# Fitting a nanobody to a PepSY domain

How can one binder satisfy a surface where aliphatic and aromatic side chains lie among acidic groups, a lysine and exposed loop backbone? Covering nonpolar atoms is generally favorable, but polar groups stripped of water need new partners. This site on a PepSY domain-containing protein from Alphaproteobacteria poses that problem.

Target sequence: MSTAVFGLFSSFGGLVANAQTSDVEDVKNLLAAQVRDQGHTCDEPQSATKEENLSKPDEEVWDLECEDATYRVKLVPDMAAEIEKIE

Starting nanobody: QVQLQESGGGLVQSGGSLRLSCAASRNLSSWIFMGWYRQAPGNQRELVASIDILDNEFYVDSVKGRFTISRDIAENTVYLQMNSLNPEDTAVYYCKGNRLYNGLWRSYWGKGTQVTVSS

Predicted structure:
């Protein structure tokens, strides 16, 4: 007589939500809004990538890819973004 | 109002550990940058560690291997685990966050929490 007591498993492989995908989408939309507010077109934002080699902890540089162009966005504390259009 | 609230500071002996918490009043996903800074009397406030929205971590050389920054999105909190503390770590520790708001890369600071490391 095999009593299989599949007792309470304390070990549970939690499924990690893909919050990173949602976070990147949020950054893309925030940067696009900022770029447009500063007078640039930015048709159909597609992606946002952090340029780690150009960034400092609180002076981040992001490349925002739009259908019309890529915009390099430098975030400087308590200032408007420094935006450069890159082909 | 947007607020950052630190907790977990206190008095600890050299070699000990503390865990600081920074609770944010806004969803962590809206904070592209979060960081811990410290200020000892007579010194300028200096960066200790930071974490960005992609979970990339940065540490100054003086704390590498001893301090660990992390965040918990569900609890809306950023942590600083401080191990192998020494008296040179004594300072007021401040949480900082940055977010895009009203056209600016705005900085928000907590009120600070005292960390004192005795010999």
């Amino acid at each position: 007589m095999s009593t299989a007591v599949f007792g309470l498993f304390s070990s549970f492989g939690g499924l990690v939500a893909n919050a990173q995908t949602s976070d990147v989408e949020d950054v893309k939309n925030l940067l696009a809004a900022q770029v447009r507010d500063q007078g640039h077109t930015c048709d159909e934002p597609q992606s946002a990538t952090k340029e780690e080699n150009l960034s400092k902890p609180d002076e981040e540089v992001w490349d925002l890819e739009c259908e019309d162009a890529t915009y390099r966005v430098k975030l400087v504390p308590d200032m408007a973004a420094e935006i450069e259009k890159i082909e | 109002q947007v607020q950052l609230q630190e907790s977990g500071g206190g008095l600890v002996q050299s070699g000990g550990s503390l865990r600081l918490s920074c609770a944010a009043s806004r969803n962590l996903s809206s904070w592209i940058f979060m960081g811990w800074y410290r200020q000892a009397p007579g010194n300028q406030r200096e960066l200790v560690a930071s974490i960005d929205i992609l979970d990339n971590e940065f540490y100054v050389d003086s704390v590498k291997g001893r301090f660990t920054i992390s965040r918990d999105i569900a609890e809306n909190t950023v942590y600083l685990q401080m191990n192998s503390l020494n008296p040179e770590d004594t300072a007021v520790y401040y949480c900082k966050g940055n977010r895009l708001y009203n056209g600016l890369w705005r900085s928000y600071w907590g009120k600070g929490t005292q960390v004192t490391v005795s010999s």

All structures and outcomes here are computed predictions, plausible but untested by experiment. Numbering is sequential along each chain and follows no antibody scheme. Every substitution is in the binder, and each variant is compared with the template, the best design so far.

## Trp105Val

Binder Trp105, in CDR3, lies against target Leu75, Val76 and Pro77 and hydrogen-bonds to the backbone of target Asp58. What happens with valine?

Computed binding goes up, and this variant becomes the template. Val105 loses that hydrogen bond but keeps the nonpolar contacts, adds target Ala81 and still pairs its backbone with target Asp78 and Met79. The indole's hydrogen bond appears dispensable.

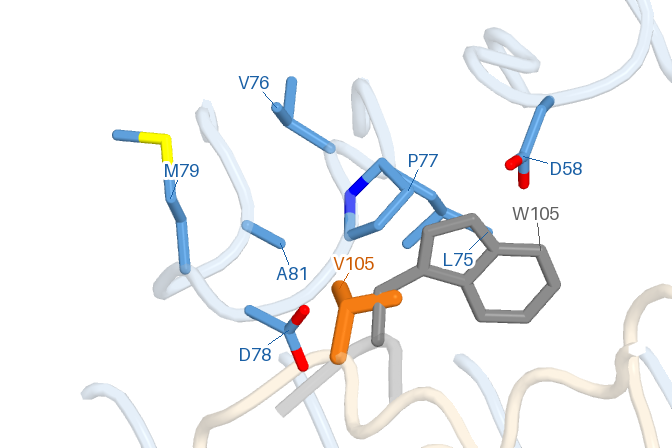
Trp105Val, with the old side chain gray, the new one orange and target residues, including Asp58 and Leu75 to Met79, blue. Each close-up shows one of several predicted models, with close polar atoms joined by dashes; only those that persist from model to model count as bonds in the text.

## Asn98Gln + Val105Gln

Binder Asn98 hydrogen-bonds to target Asp58, while Val105 rests on the target's Leu75 to Pro77 stretch. How does glutamine fare at both CDR3 positions?

Computed binding goes down sharply, and no reliable complex emerges. A polar amide on a nonpolar patch could be costly, as could lengthening residue 98.

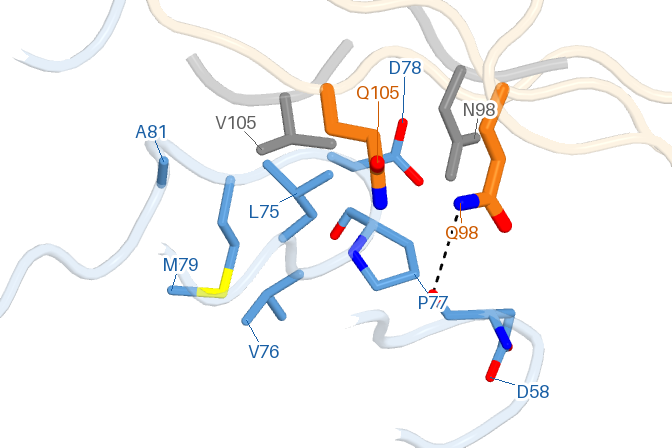
Asn98Gln and Val105Gln with target Asp58 and Leu75 to Met79.

## Phe33Ser

In CDR1, Phe33 covers target loop residues Pro57 and Asp58. What does serine do there?

It sends computed binding far down. Ser33 only grazes target Glu60, and binder Asn98 loses its hydrogen bond to target Asp58. Aromatic rings sit well against proline, and serine probably leaves that surface uncovered.

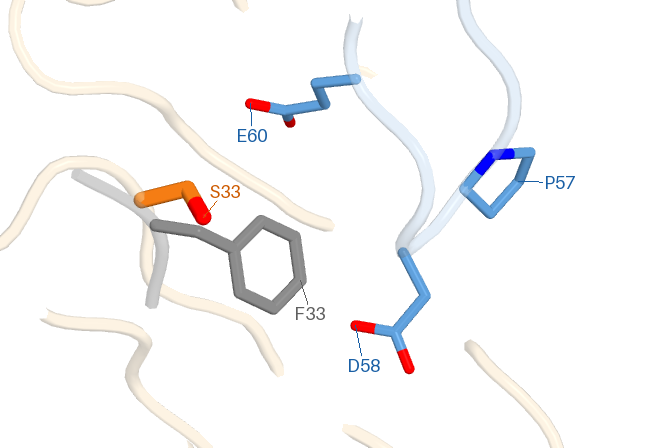
Phe33Ser beside target Pro57, Asp58 and Glu60.

## Phe58Leu + Leu104Phe

Binder Phe58, in CDR2, touches target Pro57, and Leu104, in CDR3, touches target Met79 and Ala80. What if they trade side chains?

Computed binding goes down. Leu58 still reaches the proline, but Phe104 misses Ala80, and binder Tyr37 loses its hydrogen bond to target Asp58. Leucine may fit position 104 better, though either substitution could be responsible.

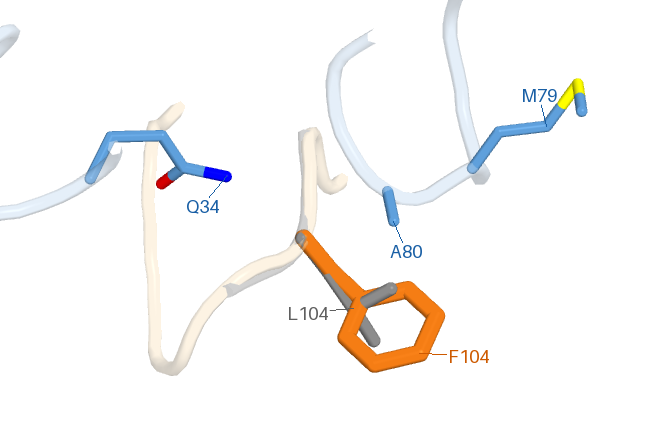
Leu104Phe near target Gln34, Met79 and Ala80.

## Leu54Gly + Val105Phe

Leu54, in CDR2, contacts target Asp23, Val24 and Trp62, while Val105 meets target Leu75 to Pro77 and Ala81. What follows from removing one side chain and enlarging the other?

Computed binding goes up, and both substitutions join the template. Gly54 hardly reaches Trp62, while Phe105 keeps the Leu75 to Pro77 contacts and the backbone pairing. A phenyl ring may cover that patch more fully, but its effect cannot be separated from glycine's.

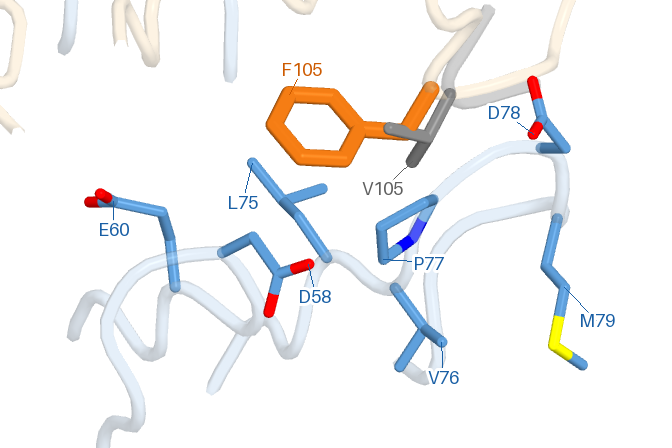
Val105Phe with target Asp58, Glu60 and Leu75 to Met79.

## Ser29Ala + Ile32Phe + Phe58Asp + Gly103Ala

In CDR1, Ser29 touches target Asp26, and Ile32 touches target Glu60 and Leu75. Binder Phe58 meets target Pro57, and the Gly103 backbone hydrogen-bonds to target Gln34. Where does changing all four lead?

Computed binding goes up, so all four are carried forward. Phe32 nestles among target Val27, Leu30, Leu31, Trp62 and Leu75. Ala103 keeps the backbone bond, while Ala29 and binder Asp58 make little contact. Filling the nonpolar hollow between helix and strands is a likely explanation, though Ile32Phe is not tested alone.

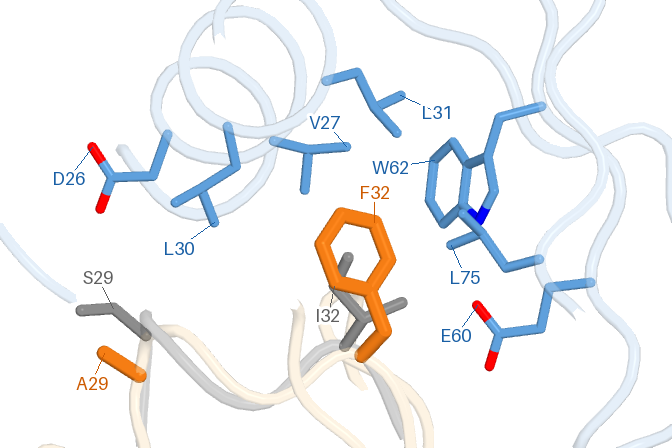
Ile32Phe and Ser29Ala with target Asp26, Val27, Leu30, Leu31, Trp62 and Leu75.

## Asp58Lys + Leu104Tyr + Phe105Ile + Arg106Phe

Binder Asp58 and Arg106 only brush target Pro57 and Asp78, respectively, while Leu104 and Phe105 line the target's Leu75 to Ala80 segment. How does this set of replacements compare?

Computed binding goes down steeply. Yet Lys58 forms a salt bridge with target Glu52, Tyr104 hydrogen-bonds to the backbone of target Asp78, and Ile105 keeps the old partners. The contacts do not explain the loss.

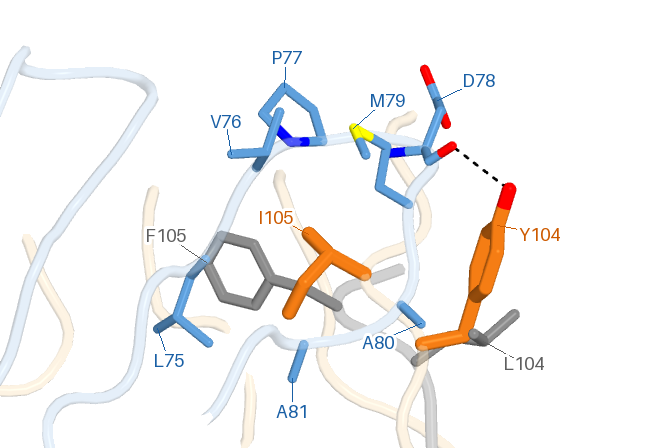
Phe105Ile and Leu104Tyr along target Leu75 to Ala81.

## Ser50Lys + Asn56Tyr + Leu100Ile + Phe105Tyr

In CDR2, Ser50 skims target Pro57 and Asn56 skims target Glu52. In CDR3, Leu100 meets target Gln34 and Phe105 covers target Leu75 to Pro77. What do these mostly larger residues bring?

They take computed binding a long way down. Tyr56 lies against target Lys50 and Glu52, and the CDR3 replacements keep their partners, but the binder's new lysine sits near target Lys50. Repulsion may contribute, as may the lost bond between binder Ala103 and target Gln34.

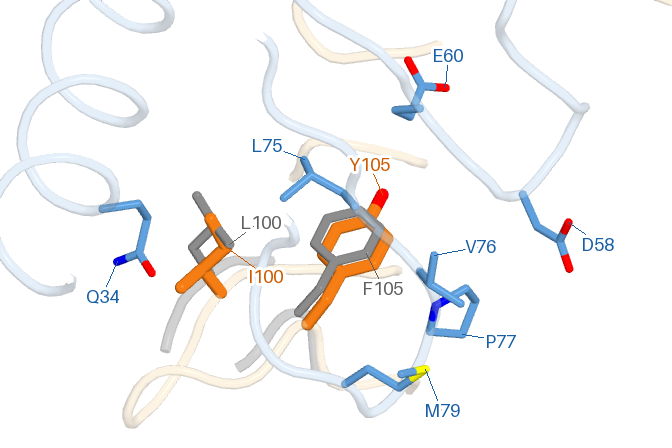
Phe105Tyr and Leu100Ile with target Gln34 and Leu75 to Pro77.

## Phe33Arg

Binder Phe33 rests on target Pro57 and Asp58, in an acidic neighborhood. How is arginine received?

Computed binding goes down heavily. Arg33 gains a salt bridge to target Glu60 but approaches target Lys50, and binder Lys96 loses its bridge to target Asp58. As with serine, the contact with Pro57 disappears, suggesting that the ring matters more than a new charge pair.

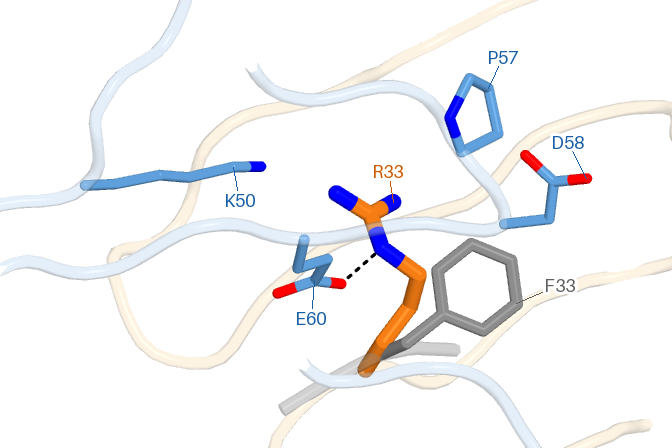
Phe33Arg among target Lys50, Pro57, Asp58 and Glu60.

## Ser30Gly + Phe32Met + Asp52Glu + Phe105Gly

Binder Ser30 touches target Leu30, Phe32 fills the hollow, Asp52 pairs with target Lys50, and Phe105 covers target Leu75 to Pro77. What comes of more flexible residues?

Computed binding goes far down, with no dependable placement of the nanobody. Removing both rings plausibly sacrifices much nonpolar burial, although the other substitutions may share the blame.

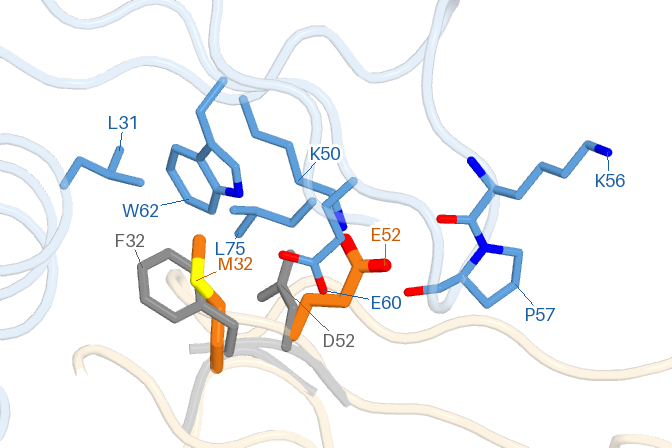
Phe32Met and Asp52Glu laid onto the template's pose, with target Leu31, Lys50, Trp62 and Leu75.

## Ser30Lys + Leu100Asp

Binder Ser30 and Leu100 touch the target helix at Leu30 and Gln34, respectively. What if both carry a charge?

Computed binding goes down markedly, and the bound arrangement becomes uncertain. Both partners are uncharged, so the new side chains may shed water without compensation.

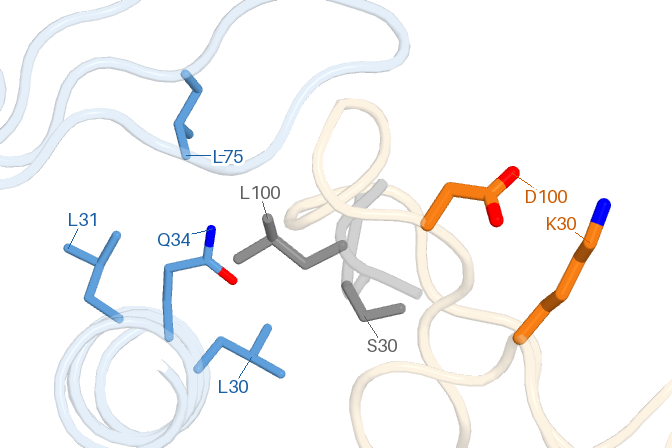
Leu100Asp and Ser30Lys near target Leu30, Leu31, Gln34 and Leu75.

## Phe33Ile + Ile53Tyr + Phe105Ile + Ser107Lys

Binder Phe33 meets target Pro57 and Asp58, Ile53 meets target Val27 and Trp62, and Phe105 meets target Leu75 to Pro77. Ser107 hydrogen-bonds to target Asp78 through backbone and side chain. What is the combined effect?

The variant's computed binding goes down greatly, leaving no trustworthy pose. Losing Phe33 is a reasonable suspect, given its single substitutions, but the cause is not isolated.

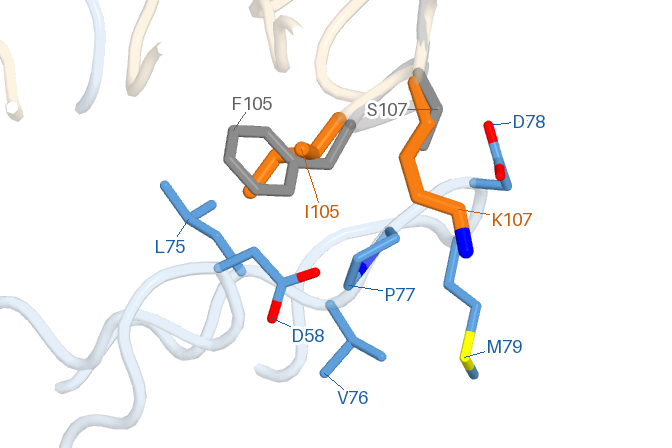
Phe105Ile and Ser107Lys laid onto the template's pose, beside target Asp58 and Leu75 to Met79.

## Phe32Arg + Asp52Asn

Binder Phe32 occupies the hollow beside target Trp62, and Asp52 forms a salt bridge with target Lys50. How does a more positive binder fare?

Computed binding goes down sharply, and the new contacts cannot be assigned. Arginine would put charge among nonpolar groups and asparagine would remove the salt bridge, so both may hurt.

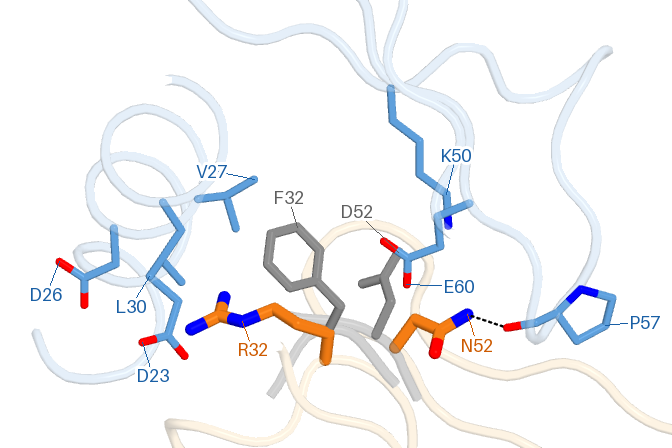
Phe32Arg and Asp52Asn with target Val27, Leu30, Lys50 and Glu60.

## Phe32Arg + Asn56Ser + Ala103Gly + Leu104Arg

Binder Phe32 sits in the hollow, Asn56 brushes target Glu52, the Ala103 backbone bonds to target Gln34, and Leu104 touches target Met79 and Ala80. What happens when these change while binder Asp52 stays?

Again computed binding goes far down, without a well-defined complex. The shared Phe32Arg is a likely cause, though arginine at 104 may also disrupt nonpolar contact.

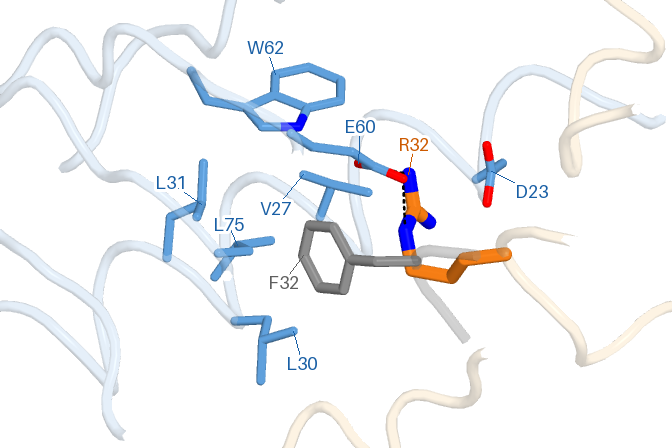
Phe32Arg near target Val27, Leu30, Leu31, Trp62 and Leu75.

## Phe32Pro

Binder Phe32 spans target Val27, Leu30, Leu31, Trp62 and Leu75. What does proline, also nonpolar, do in its place?

It drives computed binding steeply down. The nanobody shifts, and Pro32 only skims target Leu30, Glu60 and Leu75. Proline is probably too short for the hollow and may also distort CDR1.

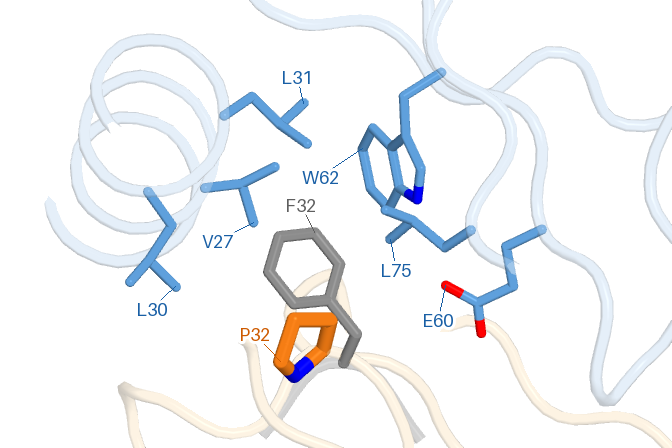
Phe32Pro with target Val27, Leu30, Leu31, Glu60, Trp62 and Leu75.

## Ile53Leu + Asp55Met + Phe105Tyr + Ser107Gly

Binder Ile53 touches target Val27 and Trp62, and Asp55 lies near the like-charged target Asp23. Phe105 covers target Leu75 to Pro77, and Ser107 bonds to target Asp78. How do these substitutions balance out?

Computed binding goes down by a wide margin. Met55 removes the like-charge pairing and Tyr105 keeps its partners, but Gly107 retains only the backbone bond. Leu53 loses target Trp62, and binder Phe32 loses target Val27 and Trp62. Looser packing and the missing serine hydroxyl probably outweigh any electrostatic relief.

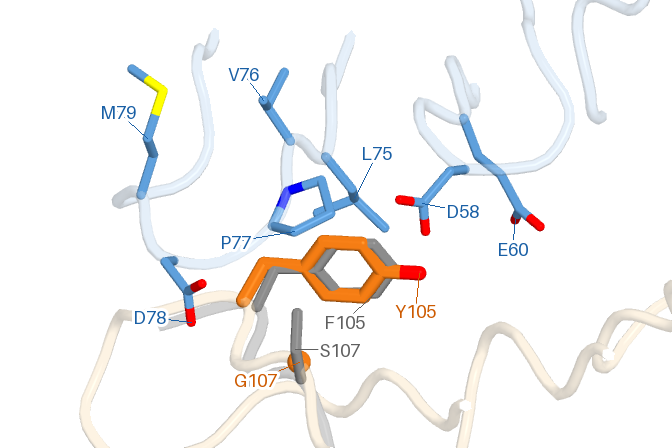
Phe105Tyr and Ser107Gly beside target Asp58, Glu60 and Leu75 to Met79.

## What this target wants

The best design carries Ser29Ala + Ile32Phe + Leu54Gly + Phe58Asp + Gly103Ala + Trp105Phe. Its computed binding is far above that of the start, and its interface is modelled with confidence.

Final sequence: QVQLQESGGGLVQSGGSLRLSCAASRNLASWFFMGWYRQAPGNQRELVASIDIGDNEDYVDSVKGRFTISRDIAENTVYLQMNSLNPEDTAVYYCKGNRLYNALFRSYWGKGTQVTVSS

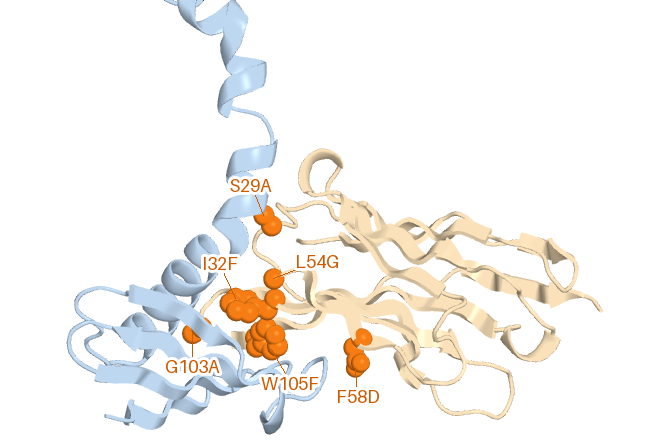
The final complex, with the target pale blue, the binder pale orange and side chains that differ from the start as orange spheres.

The predictions most clearly favor phenylalanine at binder position 32, filling the hollow between helix and strands, and at 33, covering target Pro57. Position 105 suits a nonpolar side chain, such as valine or phenylalanine, with its backbone paired to target Asp78 and Met79.

On less direct evidence, they favor keeping binder Ile53, Leu100 and Leu104 for packing and Ser107 for hydrogen bonding. The best design also retains salt bridges from binder Asp52, Arg71 and Lys96 to target Lys50, Asp23 and Asp58, respectively.

The predictions disfavor shrinking or charging either CDR1 ring, placing positive charge beside target Lys50, and giving up nonpolar packing for a new salt bridge.